User: The target is the short chain dehydrogenase/reductase astE: MTGNEQKFSLQGKVAIVTGAGSGIGRETALCLANAGANVVVAEANETTGKETAAKVSAQTGSRGLFILTDVSRSESVQAMVIATIEAFGRLDIAVNNAALHPDASPIAELHEDHWQKIIGVNLVGVAFCLKWELQQMIQQGGGGSIINISSATINRPQEKMSAYIAAKHGITGLTQTAAVENGRHGIRVNALAPGGVATDLTMATMQELGLTEENEAARSSLFKRFAKPEEIAQSVLWLASDAASYVTGATIAVDSGLSLI

The starting nanobody, numbered sequentially, is: EVQLVESGGGLVQPGRSLTLSCAASGFTFTNAVMGWYRQAPGKQRELVAAIKDENTHYADSVKGRFTISRDNAKNSIYLQMNSLRPEDTALYYCAAVLNLFLYPTTYWGQGTQVTVSS

Structure prediction before any mutation:
Amino acid sequence: MTGNEQKFSLQGKVAIVTGAGSGIGRETALCLANAGANVVVAEANETTGKETAAKVSAQTGSRGLFILTDVSRSESVQAMVIATIEAFGRLDIAVNNAALHPDASPIAELHEDHWQKIIGVNLVGVAFCLKWELQQMIQQGGGGSIINISSATINRPQEKMSAYIAAKHGITGLTQTAAVENGRHGIRVNALAPGGVATDLTMATMQELGLTEENEAARSSLFKRFAKPEEIAQSVLWLASDAASYVTGATIAVDSGLSLI
Amino acid sequence: EVQLVESGGGLVQPGRSLTLSCAASGFTFTNAVMGWYRQAPGKQRELVAAIKDENTHYADSVKGRFTISRDNAKNSIYLQMNSLRPEDTALYYCAAVLNLFLYPTTYWGQGTQVTVSS
Repeated sequence: MTGNEQKFSLQGKVAIVTGAGSGIGRETALCLANAGANVVVAEANETTGKETAAKVSAQTGSRGLFILTDVSRSESVQAMVIATIEAFGRLDIAVNNAALHPDASPIAELHEDHWQKIIGVNLVGVAFCLKWELQQMIQQGGGGSIINISSATINRPQEKMSAYIAAKHGITGLTQTAAVENGRHGIRVNALAPGGVATDLTMATMQELGLTEENEAARSSLFKRFAKPEEIAQSVLWLASDAASYVTGATIAVDSGLSLI
Repeated sequence: EVQLVESGGGLVQPGRSLTLSCAASGFTFTNAVMGWYRQAPGKQRELVAAIKDENTHYADSVKGRFTISRDNAKNSIYLQMNSLRPEDTALYYCAAVLNLFLYPTTYWGQGTQVTVSS
């Protein structure tokens, strides 16, 4: 193993990925597992969560473990961390990715219950994850790395997504506060702000509808394409690894320059 | 709440024409990819036509016979179906695809029946 490979290696590490049943979360779980981590797949959807955990175990040299988790409930998040420790003995990396899809109403017409539900998962849920993840990492010692998944919409807001965007802005504050409080414990806390991501579903939908990626990405990407999910997952791996040992409190855009357009 | 309401279906003779309409509400109409799908008995739902901005796309089986169009002022799409054949008999659904590159979501209407009887 070369020196660079050693810096990116997660061999012997234990990671939690929330919302890991699909999309960025699933690809992140696979990416961290391929780097040597045992991965807890924390997911509210039992079917997709078990599928991801099975893929981790089948396609990597590492273990995947599904834990049914509703991040909007603090006791569920506490149980997630307890179950992680029971299975693997430690927690080294946490990726707080669970989120509900964006709302679809102008602010003047927002649906209050749905709006509160999005905040409850996409912002409050991240706070609950931080609480229980940090308590464990502080107690066990040895540092840690926490990555919060934000969104490029914090720099390029969209109509009708006010709960989603407010929650993603709030993640910036949670990231910075957690980093300031926990640097003394060797715990790094960062956020990623991804741009548009070309999941398999998105690409199949474009093909069916006769759309081209270049036309659809023209005003939102300097590369005139969307990110592959693995390109986002690679940024998570970097932040999780010793290659990012001096990076904390940051929000890193992974958006093909969307913030400059 | 996204709502799609189809109309204009019915019974027609082969070789005749029919126009379907779909009225949309609950989203920014110009942000969606709008389309028509159909499902014949015992078959899978299939795309008939899609429209985004000025760009249209058609299934091979209807190209040259069907035309999709949109009226942004009425938040509506239309399907002009010419030279109808018995195999065009199906339940026709209006569809809206939103958030294509974040969390693509397809919303469906209730459907309108088109029957071509020979």

Expert: All structures and effects on binding here are computed, not measured.

User: What does Y to R at position 103 do?

Expert: In the binder's CDR3, Y103 rests against target H101, P102 and Y164. The swap ranks worse and is dropped. No reliable pose emerges; a flexible, charged chain may be a poor substitute for a ring among these cyclic side chains.

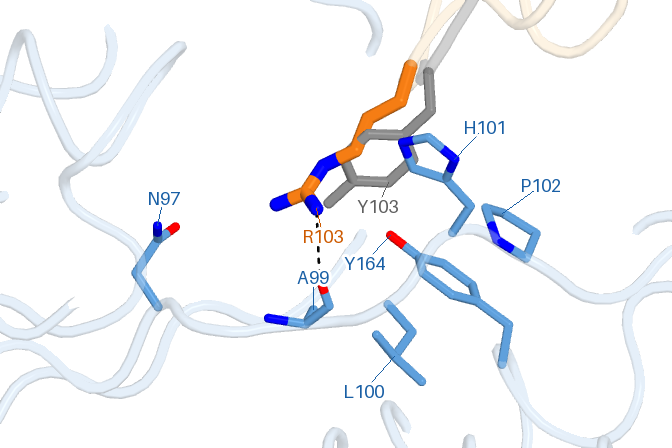
Y to R at position 103, old side chain gray and new orange, with target residues including H101, P102 and Y164 in blue. Dashes in these pictures mark polar contacts in a single prediction; the text follows the consensus of the predictions, so the two can differ.

User: And Y to W at position 103, with H to F at position 57?

Expert: Y103 has those same partners, while CDR2's H57 hydrogen-bonds to the target's E208 backbone and touches L209 and G210. The pair is expected to hurt. Its placement is uncertain, and neither swap can be blamed alone, though phenylalanine cannot make that bond.

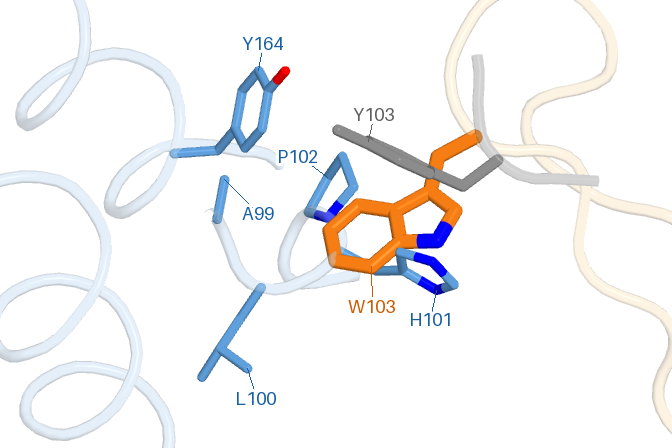
Y to W at position 103, overlaid on the earlier pose beside target H101, P102 and Y164.

User: What about T to N at position 105?

Expert: This CDR3 threonine has no lasting target contact. Computed binding holds level, so the swap is left out. Asparagine reaches target H101, apparently adding little.

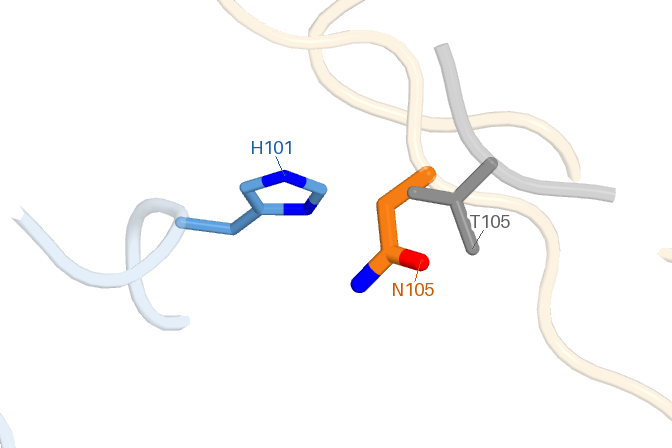
T to N at position 105, beside target H101.

User: H to N at position 57?

Expert: The histidine meets target E208, L209 and G210. The swap is predicted to be tolerated, without displacing the start. Asparagine keeps the backbone hydrogen bond, which may be what matters, while the pose shifts and CDR3 trades some contacts for others.

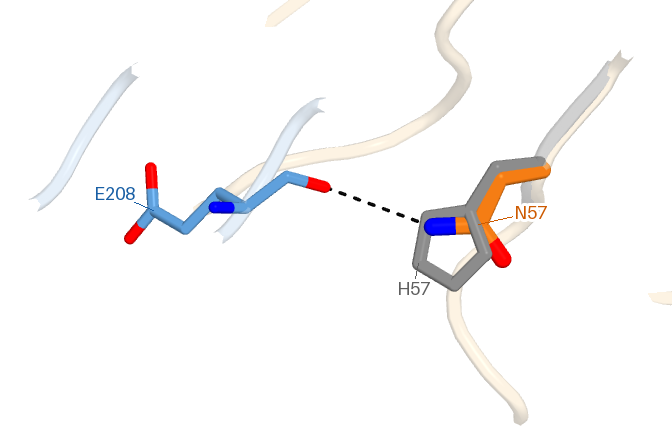
H to N at position 57 near target E208, with the old binder overlaid on the new pose.

User: Y to F at position 103, plus P to T at position 104?

Expert: Y103 lies against target H101, P102 and Y164, and binder P104 against the helical L201 and T202. This is a predicted loss, with no dependable pose. Losing the hydroxyl, the proline's rigidity or both could be responsible.

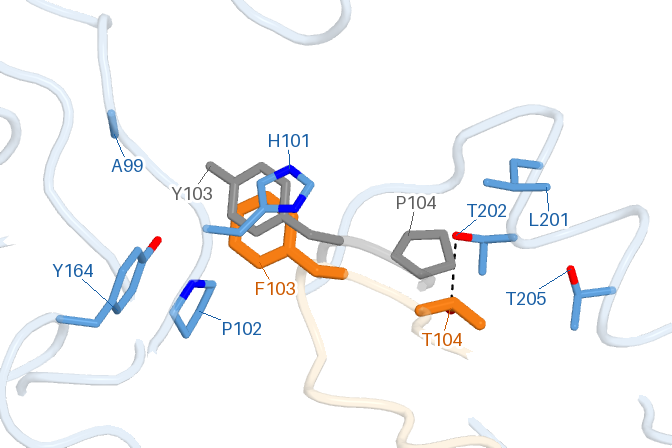
Y to F at position 103 and P to T at position 104, near target H101, Y164 and L201.

User: Suppose H to N at position 57 comes with L to F at position 102?

Expert: H57 bonds to target E208, and CDR3's L102 only grazes target P102, M161 and Y164. The ranking is about the same, so the start remains the working design. Asparagine preserves histidine's contacts, and phenylalanine meets target T153 and G195 without evident benefit.

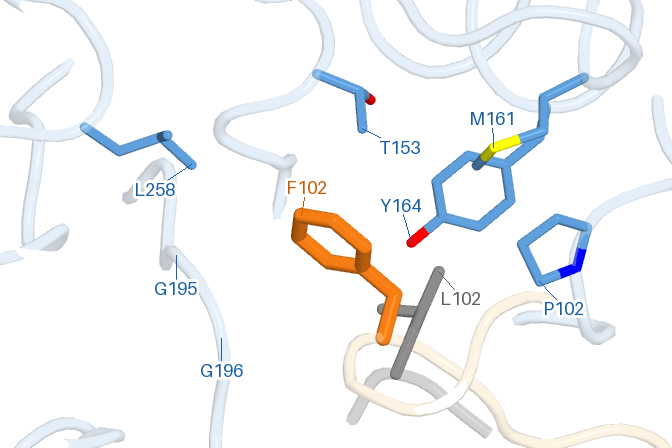
L to F at position 102, near target T153, M161 and G195.

User: How does F to W at position 101 fare?

Expert: This CDR3 phenylalanine leans on target F226. Computed binding goes up sharply, and this becomes the working design. Tryptophan retains F226 and adds target T153, Q158, G195, G196 and L258, suggesting that its larger ring system fills space phenylalanine leaves empty. Elsewhere, binder E1 and P104 pick up target E109 and T205 respectively, while binder K52 leaves target E216.

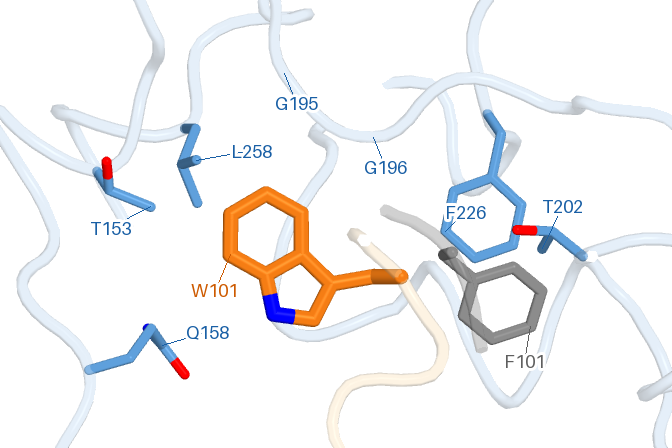
F to W at position 101, among target T153, Q158, F226 and L258.

User: P to G at position 104?

Expert: The proline now sits against target L201, T202 and T205. The variant ranks far worse than the working design and cannot be placed reliably. Glycine probably removes packing surface and loosens the loop.

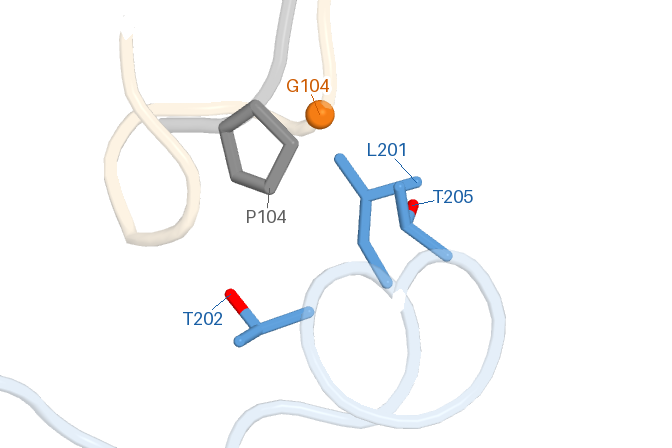
P to G at position 104, overlaid on the earlier pose beside target L201, T202 and T205.

User: And P to A at position 104?

Expert: The same helix contacts are at stake, and the predicted loss is large. Alanine holds only target T205, and binder W101 loses target G196. Proline's ring likely both fits the helix and braces CDR3, which neither small replacement does as well.

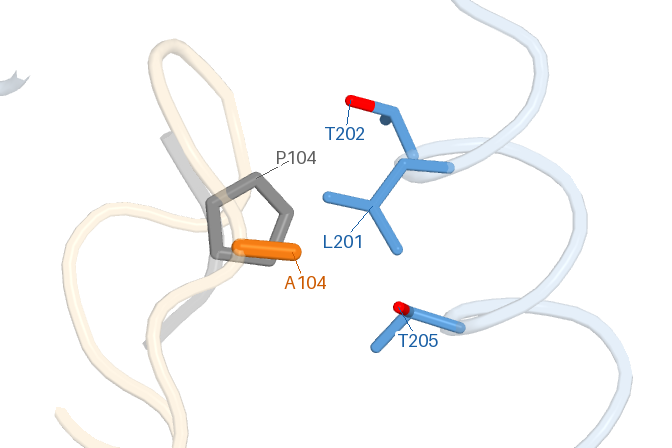
P to A at position 104, facing target L201, T202 and T205.

User: What about L to F at position 102 by itself?

Expert: In the working design, this leucine touches target M161. Computed binding goes down. Phenylalanine adds target P102, T153 and Y164, but binder W101 loses T153 and G195. The rings may compete for room, which would fit the earlier tolerance beside the smaller F101.

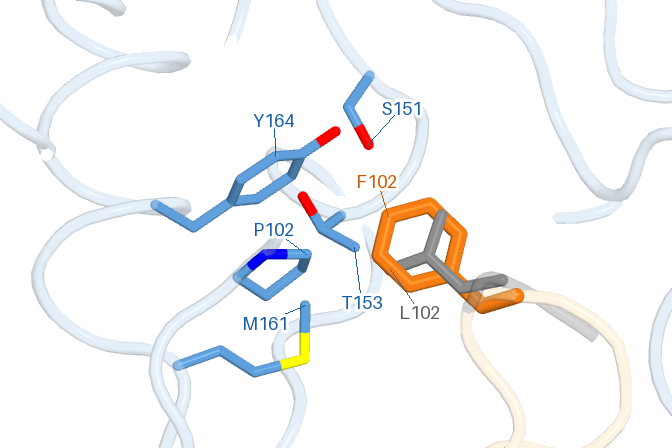
L to F at position 102, among target P102, T153, M161 and Y164.

User: L to T at position 102, with Y to F at position 103?

Expert: Leucine contacts target M161, and tyrosine target H101, P102 and Y164. Together the swaps are predicted to be damaging. Threonine only brushes the target and phenylalanine loses Y164, so thinner packing at either position could explain it.

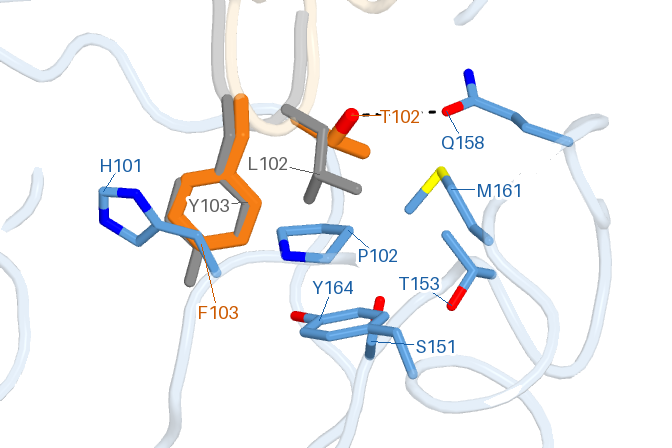
L to T at position 102 and Y to F at position 103, near target H101, M161 and Y164.

User: L to F at position 100?

Expert: CDR3's L100 nestles against target T205, M206 and E216, its backbone hydrogen-bonding to T202. This trial ranks worse. Phenylalanine trades E216 for L211 and loses the bond, while binder W101 and P104 shed contacts. The bulky ring may push the loop out of place.

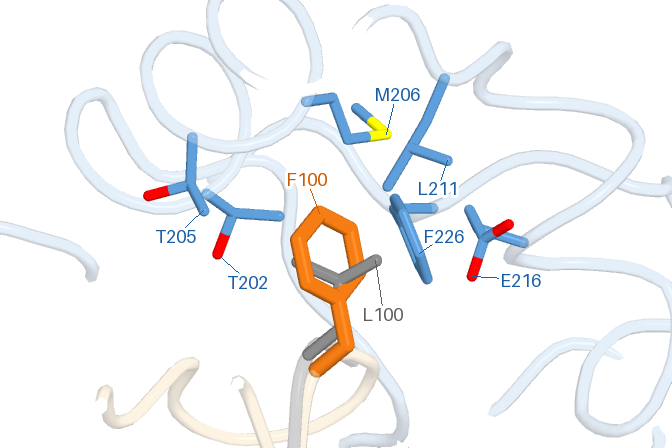
L to F at position 100, near target T202, T205, M206 and L211.

User: N to I at position 99, with L to K at position 100?

Expert: Binder N99 skims target M161, while L100 lies along the helix bearing T205 and M206. The pair is expected to hurt badly. No trustworthy pose results; burying lysine's charge could be costly, but neither swap is tested alone.

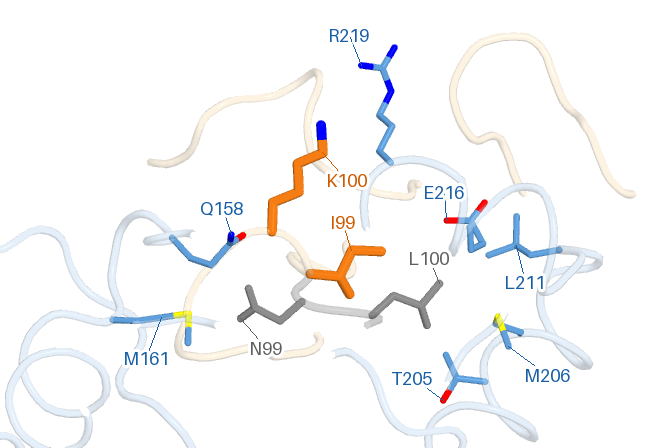
N to I at position 99 and L to K at position 100, overlaid on the earlier pose near target M161 and M206.

User: T to S at position 28, with Y to N at position 103?

Expert: CDR1's T28 hydrogen-bonds to target E159, and Y103 covers target H101, P102 and Y164. Computed binding falls. Serine loses its bond, asparagine bonds to H101 but gives up P102 and Y164, and binder E1 loses its bond to target E109. Either shortened side chain could contribute.

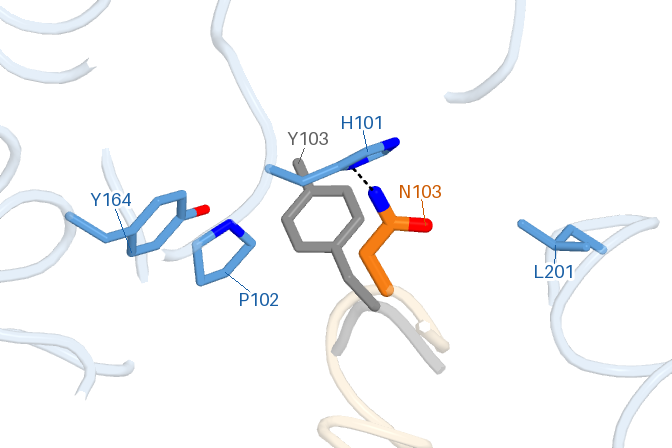
Y to N at position 103, beside target H101, P102 and Y164.

User: N to D at position 31, with L to I at position 100?

Expert: CDR1's N31 hydrogen-bonds to target E159, and L100 meets target T202, T205, M206 and E216. This is a predicted gain, and both swaps are kept. Aspartate leaves E159 and just grazes target R219, while isoleucine retains the T202 bond, T205 and M206. Binder N99 and L102 gain packing, though W101 loses target G195 and E1 sits near the like-charged target E109. The contacts do not clearly explain the gain or single out either swap.

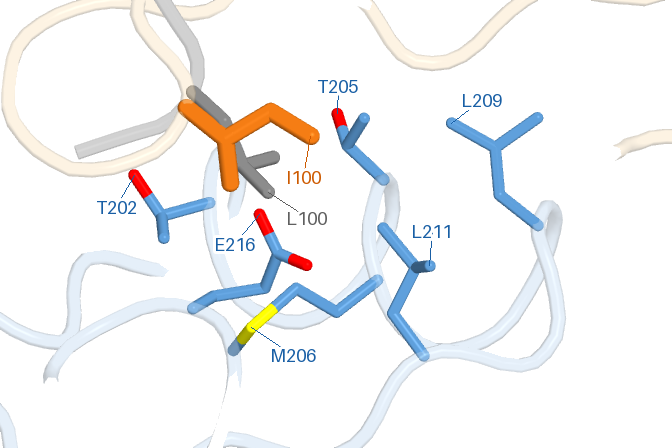
L to I at position 100, beside target T202, T205 and M206.

User: Which design ranks best overall?

Expert: The one carrying D31, I100 and W101, which ranks far better than the start and has a confidently predicted interface: EVQLVESGGGLVQPGRSLTLSCAASGFTFTDAVMGWYRQAPGKQRELVAAIKDENTHYADSVKGRFTISRDNAKNSIYLQMNSLRPEDTALYYCAAVLNIWLYPTTYWGQGTQVTVSS

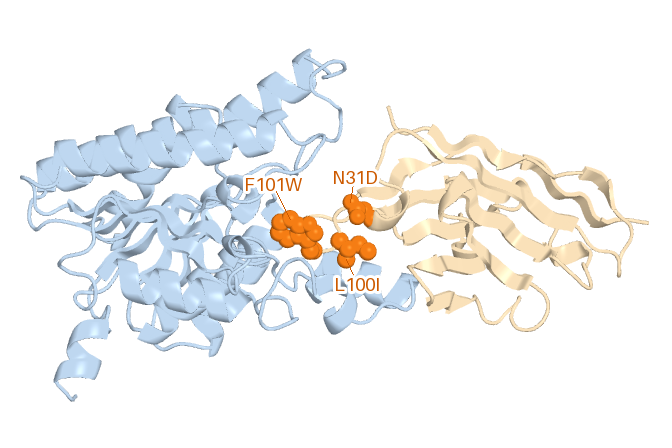
The final complex, target pale blue and binder pale orange, with side chains that differ from the start as orange spheres.

User: What does this target want from a binder?

Expert: The predictions favor a closely fitted, largely hydrophobic CDR3: a branched aliphatic residue at 100 against target T205 and M206, tryptophan at 101 against F226 and L258, leucine at 102 by M161, tyrosine at 103 on H101 and P102, and proline at 104 against L201. Binder V33, L47 and V97 surround target L209, while Y37 and a polar residue at 57 hydrogen-bond to target E208.

They disfavor phenylalanine on either side of the tryptophan, glycine or alanine at 104, and arginine at 103. Other replacements at 103, and lysine at 100, also look unfavorable, though that evidence comes only from paired swaps.